Mutations in a computed minibinder against a four-helix bundle copper-binding protein

The target here is a four-helix bundle copper-binding protein from Bacillus weihaiensis; the sequence below may be only one domain of it. The binder is a 78-residue minibinder. All structures and binding effects described here were computed, and none was measured.

Target sequence: MYTKAYKEEWNVNHQQIQECIQACIEAMTASNACYSACLEEDHVKEMTECIKLDRECADICRVAITSMQTHSPFMMEICKLCADVCEACAKECDKHPHDHCRKCAEACYRCANLCRNMSA

Starting design: MTEEEIREKILAVAGSPEALEAFLERVERIREWLKSGAIKESQVRGYLEVAAEGYAPGDEALQEEVVDFYYERIMREQ

Folding the sequences together gives this model.
């Protein structure tokens, strides 16, 4: 049975997915940039955990983007993991007074929120 | 607005006292960075905005209110 409520729910879900994809693109981009910038810091050993999490975050965001674009049957599980990784990355980046870390944390916090909503 | 009022708003959105404490620790870290010269005054608001995003994601009105409150607190204590 097809109803007006069903059609409106379908439109909201489509917009939600596109918004989450965009957030993952931005988080992947910021994490890759932060990764490279951390390696150029004078005190690079202090950035070790940030570097590791930047890598993990960018990789899982790429997978999440593909899963949403292709309507993967595992999309919910992948977005749940992506949210957890993005949050961990953001919290680590948030510890450092570098502009690349600030930008990465911002993108990853937003991505984590949207991905968590996708997996609810 | 009092600090008690702002903390209650943060707690309501964050959903736990631990999340509120984590946010307050980030604010203190930003203050320390400013005092040590690791960041400049022109950067303080940006770092507060990120802390607020981690905490009240998607609530721009609350984020702005929280940022304004702690920015003024940090600048007054300079």
């Amino acid at each position: 049975m097809y109803t007006k409520a069903y059609k409106e729910e379908w439109n909201v879900n489509h917009q939600q997915i596109q918004e989450c994809i965009q957030a993952c693109i931005e988080a992947m981009t910021a994490s890759n940039a932060c990764y490279s910038a951390c390696l150029e810091e004078d005190h690079v050993k202090e950035m070790t955990e940030c570097i590791k999490l930047d890598r993990e975050c960018a990789d899982i965001c790429r997978v999440a983007i593909t899963s949403m674009q292709t309507h993967s049957p595992f999309m919910m599980e992948i977005c749940k993991l992506c949210a957890d990784v993005c949050e961990a990355c953001a919290k680590e980046c948030d510890k450092h007074p570098h502009d690349h870390c600030r930008k990465c944390a911002e993108a990853c916090y937003r991505c984590a929120n949207l991905c968590r909503n996708m997996s609810a | 607005m009092t600090e008690e009022e702002i903390r209650e708003k943060i707690l309501a959105v964050a959903g736990s006292p631990e999340a509120l404490e984590a946010f307050l620790e980030r604010v203190e870290r930003i203050r320390e960075w400013l005092k040590s010269g690791a960041i400049k005054e022109s950067q303080v608001r940006g770092y507060l905005e990120v802390a607020a995003e981690g905490y009240a994601p998607g609530d721009e009105a609350l984020q702005e209110e929280v940022v304004d409150f702690y920015y003024e607190r940090i600048m007054r204590e300079q």

The starting design sat across two target helices and the loop between them, a stretch running from about Asp94 to Asn113. Binder helix 2 supplied Arg26, which formed a salt bridge with the target's Asp94, along with Arg29 against Lys95 and Trp33 over Lys95, His96 and Pro97. In the following loop, binder residues Ala38 and Ile39 rested on Pro97. Binder helix 3 supplied Tyr47, which hydrogen-bonded to the backbone of Pro97 and His98 and lay against Pro97 and Arg102. Further along, Val50 nestled among Arg102, Ala105, Glu106 and Tyr109, Glu53 met Tyr109, and Pro57, just past the helix, touched Asn113.

Each mutant below was built on the working design, meaning the best version so far, and replaced it only if it ranked better.

1. The first mutant carried Gly46Glu, on binder helix 3. Gly46 had no side chain to offer and made only slight contact with the target's Arg102. The mutation put an acidic group near that arginine, but also near the target's Asp99. It was predicted to be very harmful, so Gly46 stayed. The model gave no trustworthy placement for Glu46. The extra bulk and the acidic neighbor may both have counted against it, though the contacts cannot settle this.

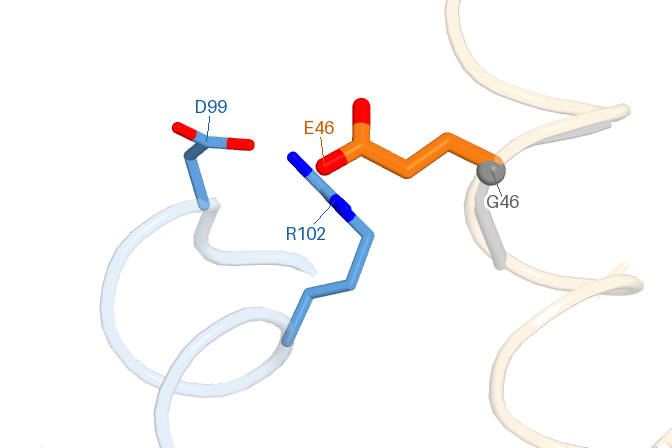
Close-up of Gly46Glu laid onto the earlier design's pose, with the old side chain in gray, the new one in orange and the target's Asp99 and Arg102 in blue. Dashes in these pictures mark polar contacts in a single prediction; the text counts only contacts that most of the models share.

2. Next came a double mutant, Tyr47Glu with Pro57Leu. Tyr47 held the target loop through backbone hydrogen bonds at Pro97 and His98 and also covered Arg102, while Pro57 touched Asn113 at the edge. The pair ranked much worse than the working design and was dropped. Neither new side chain could be placed reliably. Loss of the aromatic ring at 47 is a plausible cause, but this mutant alone could not separate the two mutations.

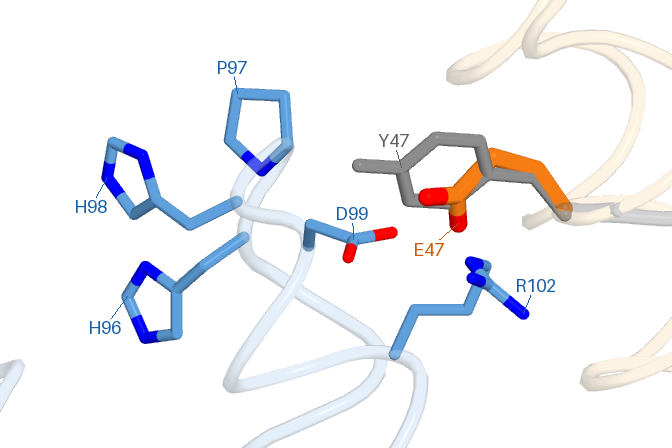
Close-up of Tyr47Glu laid onto the earlier design's pose, with the target's His96, Pro97, His98, Asp99 and Arg102.

3. This mutant combined Arg26Ala on helix 2 with Glu53Trp on helix 3. Arg26 had the salt bridge to the target's Asp94, and Glu53 lay against Tyr109. Predicted binding was essentially unchanged, and the working design was kept. Ala26 had no lasting contact with the target, while Trp53 still met Tyr109. Either both changes were harmless, or a gain from the larger aromatic surface at 53 offset the lost charge pair.

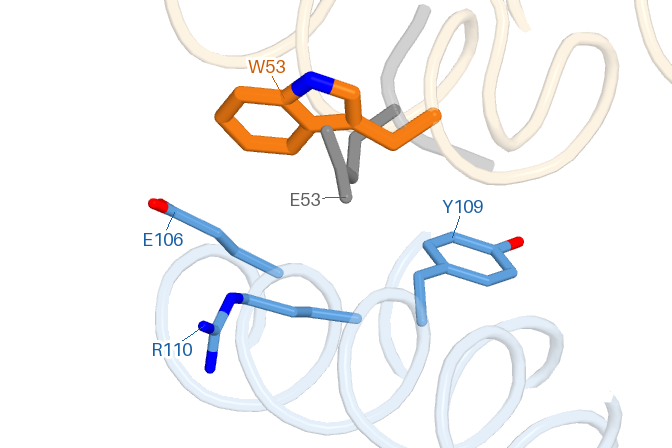
Close-up of Glu53Trp, with the target's Glu106, Tyr109 and Arg110.

4. Tyr47Glu was then tried by itself, with Pro57 left in place. The residue being replaced was the same tyrosine that gripped Pro97, His98 and Arg102. On its own, the mutation still came out far behind in the prediction, so Tyr47 remained. Again Glu47 had no dependable position. Glutamate could in principle have paired with the target's Arg102, but that was evidently not enough to make up for the missing aromatic surface.

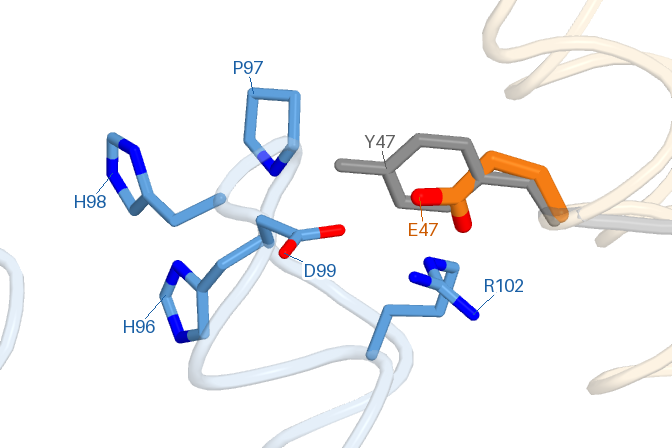
Close-up of Tyr47Glu as a single mutation, laid onto the earlier design's pose, with the target's His96, Pro97, His98, Asp99 and Arg102.

5. Gly46Phe returned to the glycine beside Tyr47, whose only neighbor on the target was Arg102, and only just. A large, greasy ring replaced a bare hydrogen. The mutant ranked much lower than the working design, and the glycine was retained. No confident arrangement emerged for Phe46. Size is the likeliest problem, since this side chain carries no charge to clash with Asp99.

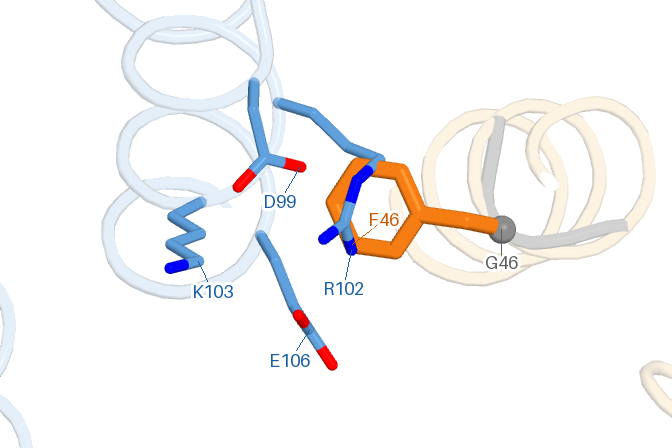
Close-up of Gly46Phe laid onto the earlier design's pose, with the target's Asp99, Arg102, Lys103 and Glu106.

6. Trp33Val changed the helix 2 tryptophan that covered the target's Lys95, His96 and Pro97. Valine is also hydrophobic, but far smaller and not aromatic. Predicted binding was severely reduced, and Trp33 stayed. The model could not place Val33 with any certainty. Valine probably left too much of the loop surface uncovered.

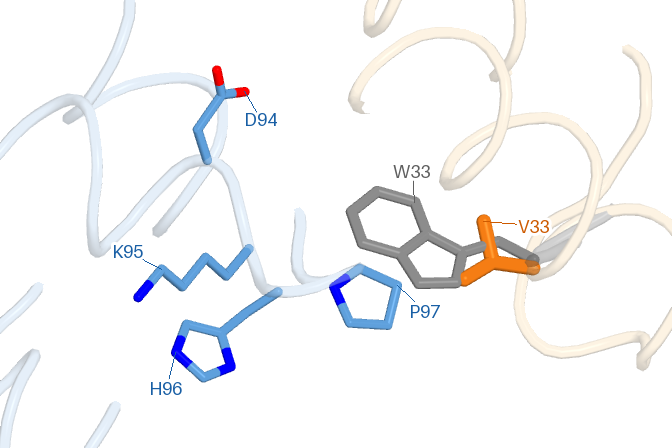
Close-up of Trp33Val laid onto the earlier design's pose, with the target's Asp94, Lys95, His96 and Pro97.

7. Val50Phe and Gly54Val were made together on helix 3. Val50 filled a spot among the target's Arg102, Ala105, Glu106 and Tyr109, and Gly54 lightly grazed Tyr109. The double mutant ranked far worse and was set aside. Neither replacement had a reliable pose. Both mutations added bulk to a closely packed stretch, which may be why, but their separate effects remained unknown.

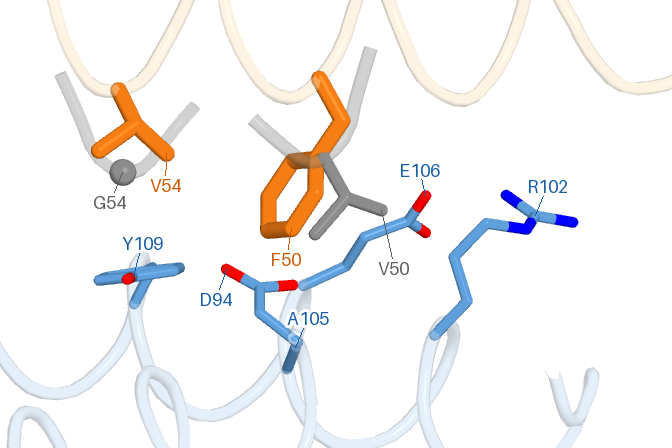
Close-up of Val50Phe and Gly54Val, with the target's Asp94, Arg102, Ala105, Glu106 and Tyr109.

8. Arg29Asn shortened a helix 2 side chain that lay along the target's Lys95 and removed its positive charge. The mutation was predicted to be strongly harmful, and Arg29 was kept. Asn29 had no settled position in the model. Its shorter reach could explain some of the loss, but one contact with Lys95 does not obviously account for so large an effect.

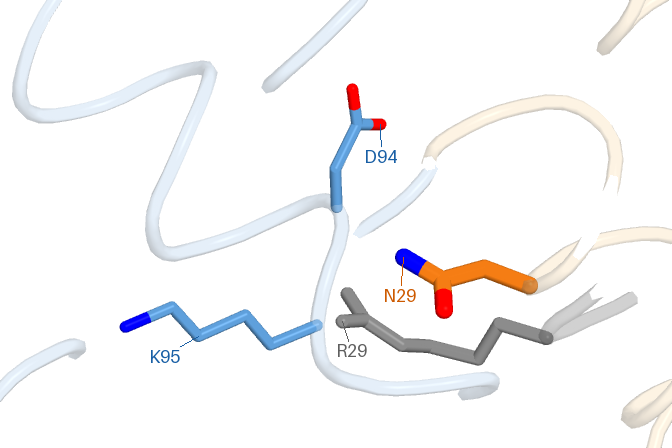
Close-up of Arg29Asn, with the target's Asp94 and Lys95.

9. Tyr47Trp exchanged one aromatic residue for a larger one at the position facing Pro97, His98 and Arg102. Tryptophan could not be assumed to keep the tyrosine's backbone hydrogen bonds. This mutant ranked far better and became the working design. Those hydrogen bonds did disappear, but Trp47 now lay against the target's Asp94, His96, Pro97 and Arg102. Arg29 also gained a salt bridge and a backbone hydrogen bond with Asp94. The broader aromatic surface probably outweighed the lost polar contacts.

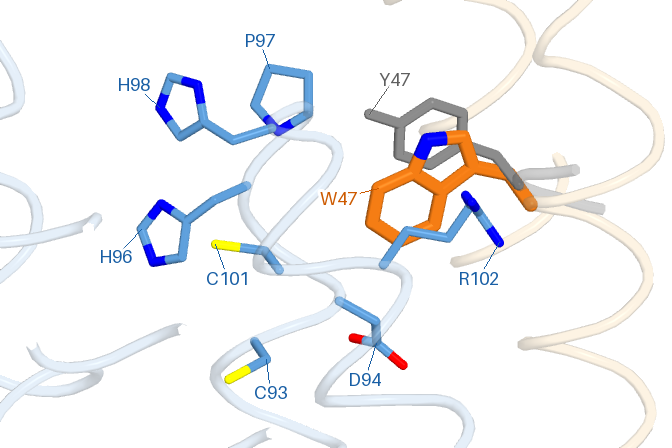
Close-up of Tyr47Trp, with the target's Cys93, Asp94, His96, Pro97, His98, Cys101 and Arg102.

10. On the Trp47 background, Glu53Lys reversed the charge of a helix 3 residue that now touched both Tyr109 and Arg110 of the target. It was predicted to be harmless, with no real gain or loss, so Glu53 was retained. Lys53 kept Tyr109 and exchanged Arg110 for Glu106. An acidic partner suits lysine, which may have balanced what was given up.

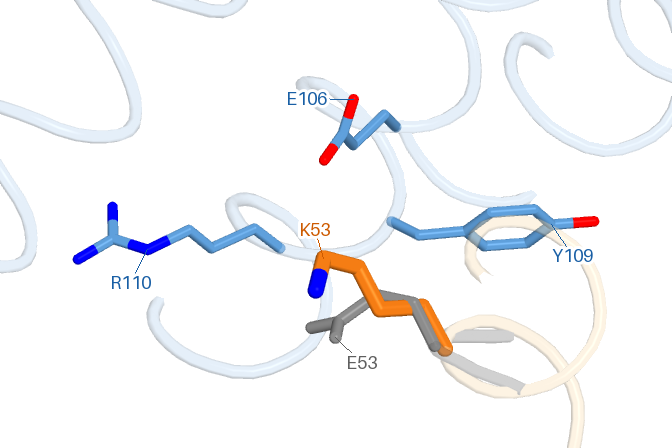
Close-up of Glu53Lys, with the target's Glu106, Tyr109 and Arg110.

11. This double mutant paired Arg26Gln with Gly46Glu. Arg26 still held its salt bridge to the target's Asp94, and Gly46 still barely reached Arg102. Together the mutations came out ahead in the prediction, and both were carried forward. Gln26 stayed on Asp94 and hydrogen-bonded to its backbone. Glu46 formed a salt bridge with Arg102, despite sitting near the like-charged Asp99, while Arg29 lost its polar contacts with Asp94. The new charge pair may have helped, but the credit cannot be divided. Glu46 had failed beside Tyr47, so the surroundings seem to matter.

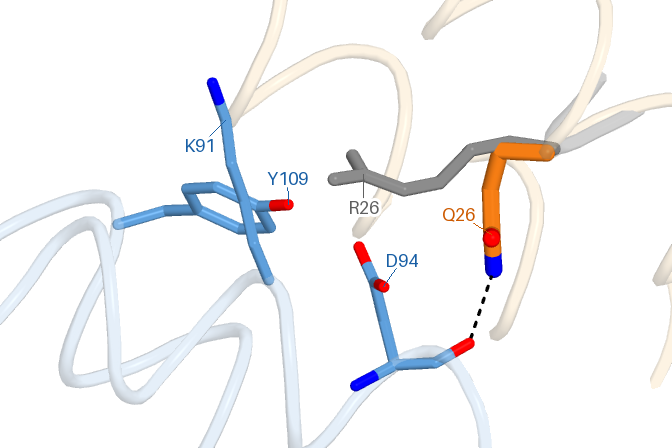
Close-up of Arg26Gln, with the target's Lys91, Asp94 and Tyr109.

12. Gln26Arg restored the original residue at 26, while Glu46Gln removed the charge from the residue bridging to Arg102. The mutant ranked worse than the working design, which stayed as it was. Arg26 regained its salt bridge with the target's Asp94 and hydrogen-bonded to Tyr109, and Arg29 recovered its polar contacts with Asp94. Gln46 still touched Arg102, but without a salt bridge, and binder Tyr55 lost Lys91. Losing the charge pair at 46 is one reasonable explanation, though not an isolated one.

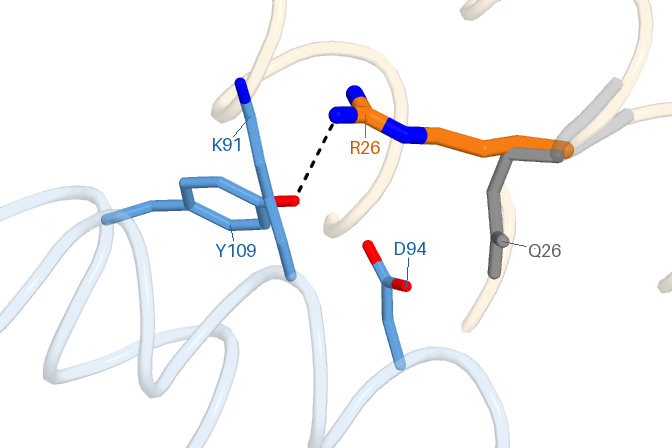
Close-up of Gln26Arg, with the target's Lys91, Asp94 and Tyr109.

13. Gln26Thr was joined with Trp47Arg. Gln26 was hydrogen-bonded to the backbone of the target's Asp94, and Trp47 covered Asp94, His96, Pro97 and Arg102. Predicted binding was drastically reduced, and neither mutation was kept. Thr26 hardly reached Asp94. Arg47 did hydrogen-bond to the backbone of His96, Pro97 and His98, but it sat close to the like-charged Arg102. Contacts from Glu53 to Arg110 and from Pro57 to Asn113 also vanished. Repulsion and the lost aromatic surface at 47 probably contributed.

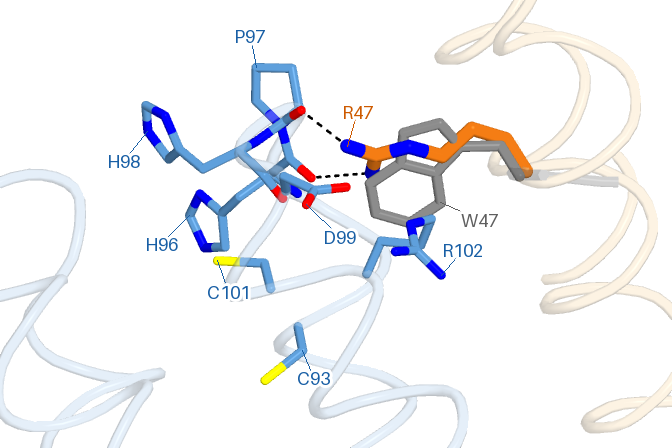
Close-up of Trp47Arg, with the target's Cys93, His96, Pro97, His98, Asp99, Cys101 and Arg102.

14. Gln26Phe and Val50Ile came next. The first replaced the polar partner of the target's Asp94; the second slightly enlarged the valine set among Arg102, Ala105, Glu106 and Tyr109. The pair ranked much lower and was rejected. Neither side chain had a credible placement. A hydrophobic ring suits an acidic neighbor poorly, and extra bulk at 50 may not fit, but either mutation could have been responsible.

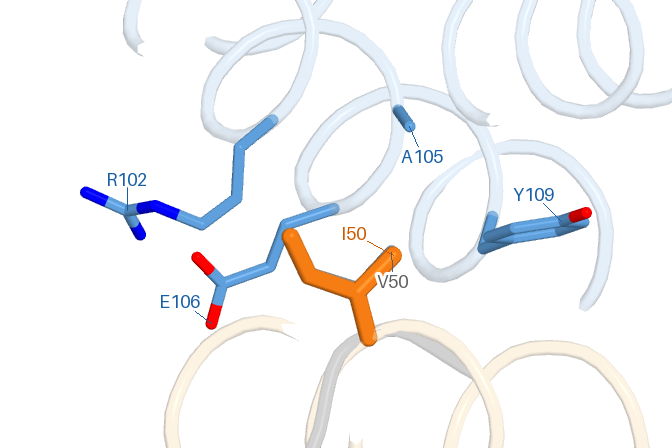
Close-up of Val50Ile laid onto the earlier design's pose, with the target's Arg102, Ala105, Glu106 and Tyr109.

15. Trp33Tyr was combined with Tyr55Asp. Trp33 covered the target's Lys95, His96 and Pro97, and Tyr55 rested on Lys91. The double mutant finished far behind the working design and was discarded. The model was unsure of both new residues. Tyrosine keeps a ring but offers less surface than tryptophan, and Asp55 gave up a ring as well, so the blame cannot be assigned.

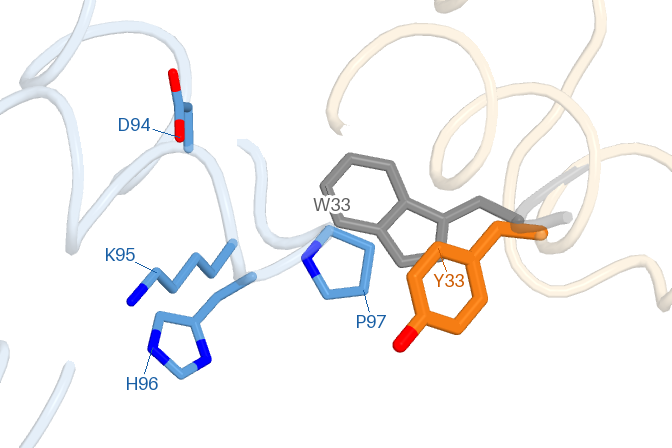
Close-up of Trp33Tyr laid onto the earlier design's pose, with the target's Asp94, Lys95, His96 and Pro97.

16. Ile39Leu altered the loop residue resting on the target's Pro97, and Glu46Lys reversed the charge opposite Arg102. Together they were predicted to be harmful, though not drastically so, and the working design held. Leu39 made only faint contact with Pro97. Lys46 still lay against Arg102, but as a like charge instead of a salt-bridge partner. That reversal is a likely contributor, alongside the weaker loop contact.

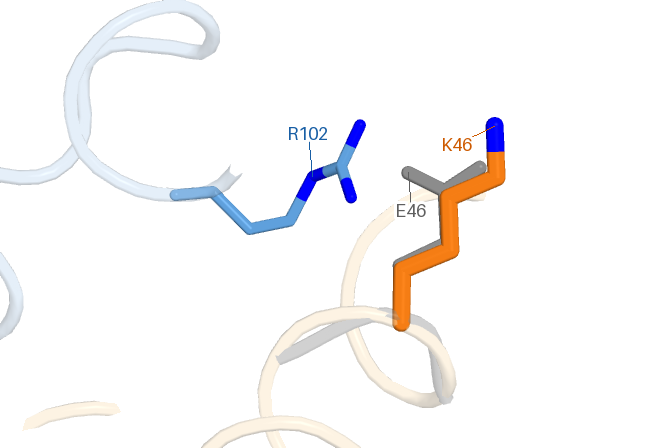
Close-up of Glu46Lys, with the target's Arg102.

17. The last mutant, Trp33Asp, put a small acidic residue where tryptophan spanned the target's Lys95, His96 and Pro97. It ranked far worse, and Trp33 remained. Asp33 had no convincing pose. A possible attraction to Lys95 apparently could not replace the large hydrophobic surface.

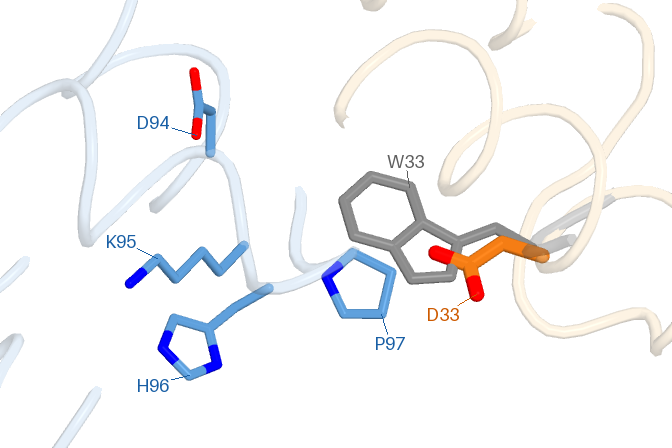
Close-up of Trp33Asp laid onto the earlier design's pose, with the target's Asp94, Lys95, His96 and Pro97.

The overall best was therefore the mutant from paragraph 11, which differed from the starting design by Arg26Gln, Gly46Glu and Tyr47Trp. It ranked far better than the start, and its interface was modelled with confidence.

Final design: MTEEEIREKILAVAGSPEALEAFLEQVERIREWLKSGAIKESQVREWLEVAAEGYAPGDEALQEEVVDFYYERIMREQ

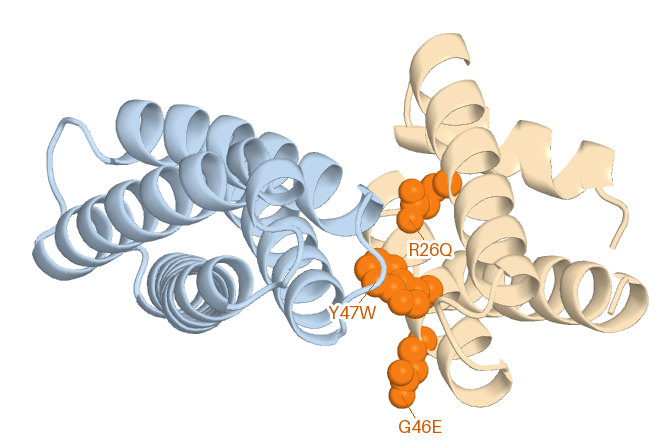
The whole final complex, with the target in pale blue, the binder in pale orange and the side chains that differ from the start as orange spheres.

What does this target want from a binder? The predictions favored broad aromatic cover over the loop at His96 and Pro97, supplied by tryptophan at binder positions 33 and 47. At 33, valine and aspartate each failed alone, and tyrosine failed alongside another mutation. At 47, tryptophan beat tyrosine clearly, glutamate failed alone, and arginine failed in a pair despite its hydrogen bonds.

Near the target's Arg102, an acidic residue at 46 looked favorable once Trp47 was present, and glutamine or lysine there ranked lower, always with a second mutation involved. With Tyr47 alongside, glutamate and phenylalanine at 46 both failed, so this advice depends on context. Position 26, facing Asp94, seemed to suit a polar side chain such as glutamine, but it was never tested alone. Arg29 was best left alone, since asparagine there was predicted to be very costly.

Val50 is a sensible residue to keep among Arg102, Ala105, Glu106 and Tyr109; larger replacements failed, though only in pairs. Position 53 was forgiving: lysine changed little, and neither did tryptophan when paired with Arg26Ala. The main things to avoid, according to these predictions, are shrinking the two tryptophans and placing positive charge against Arg102.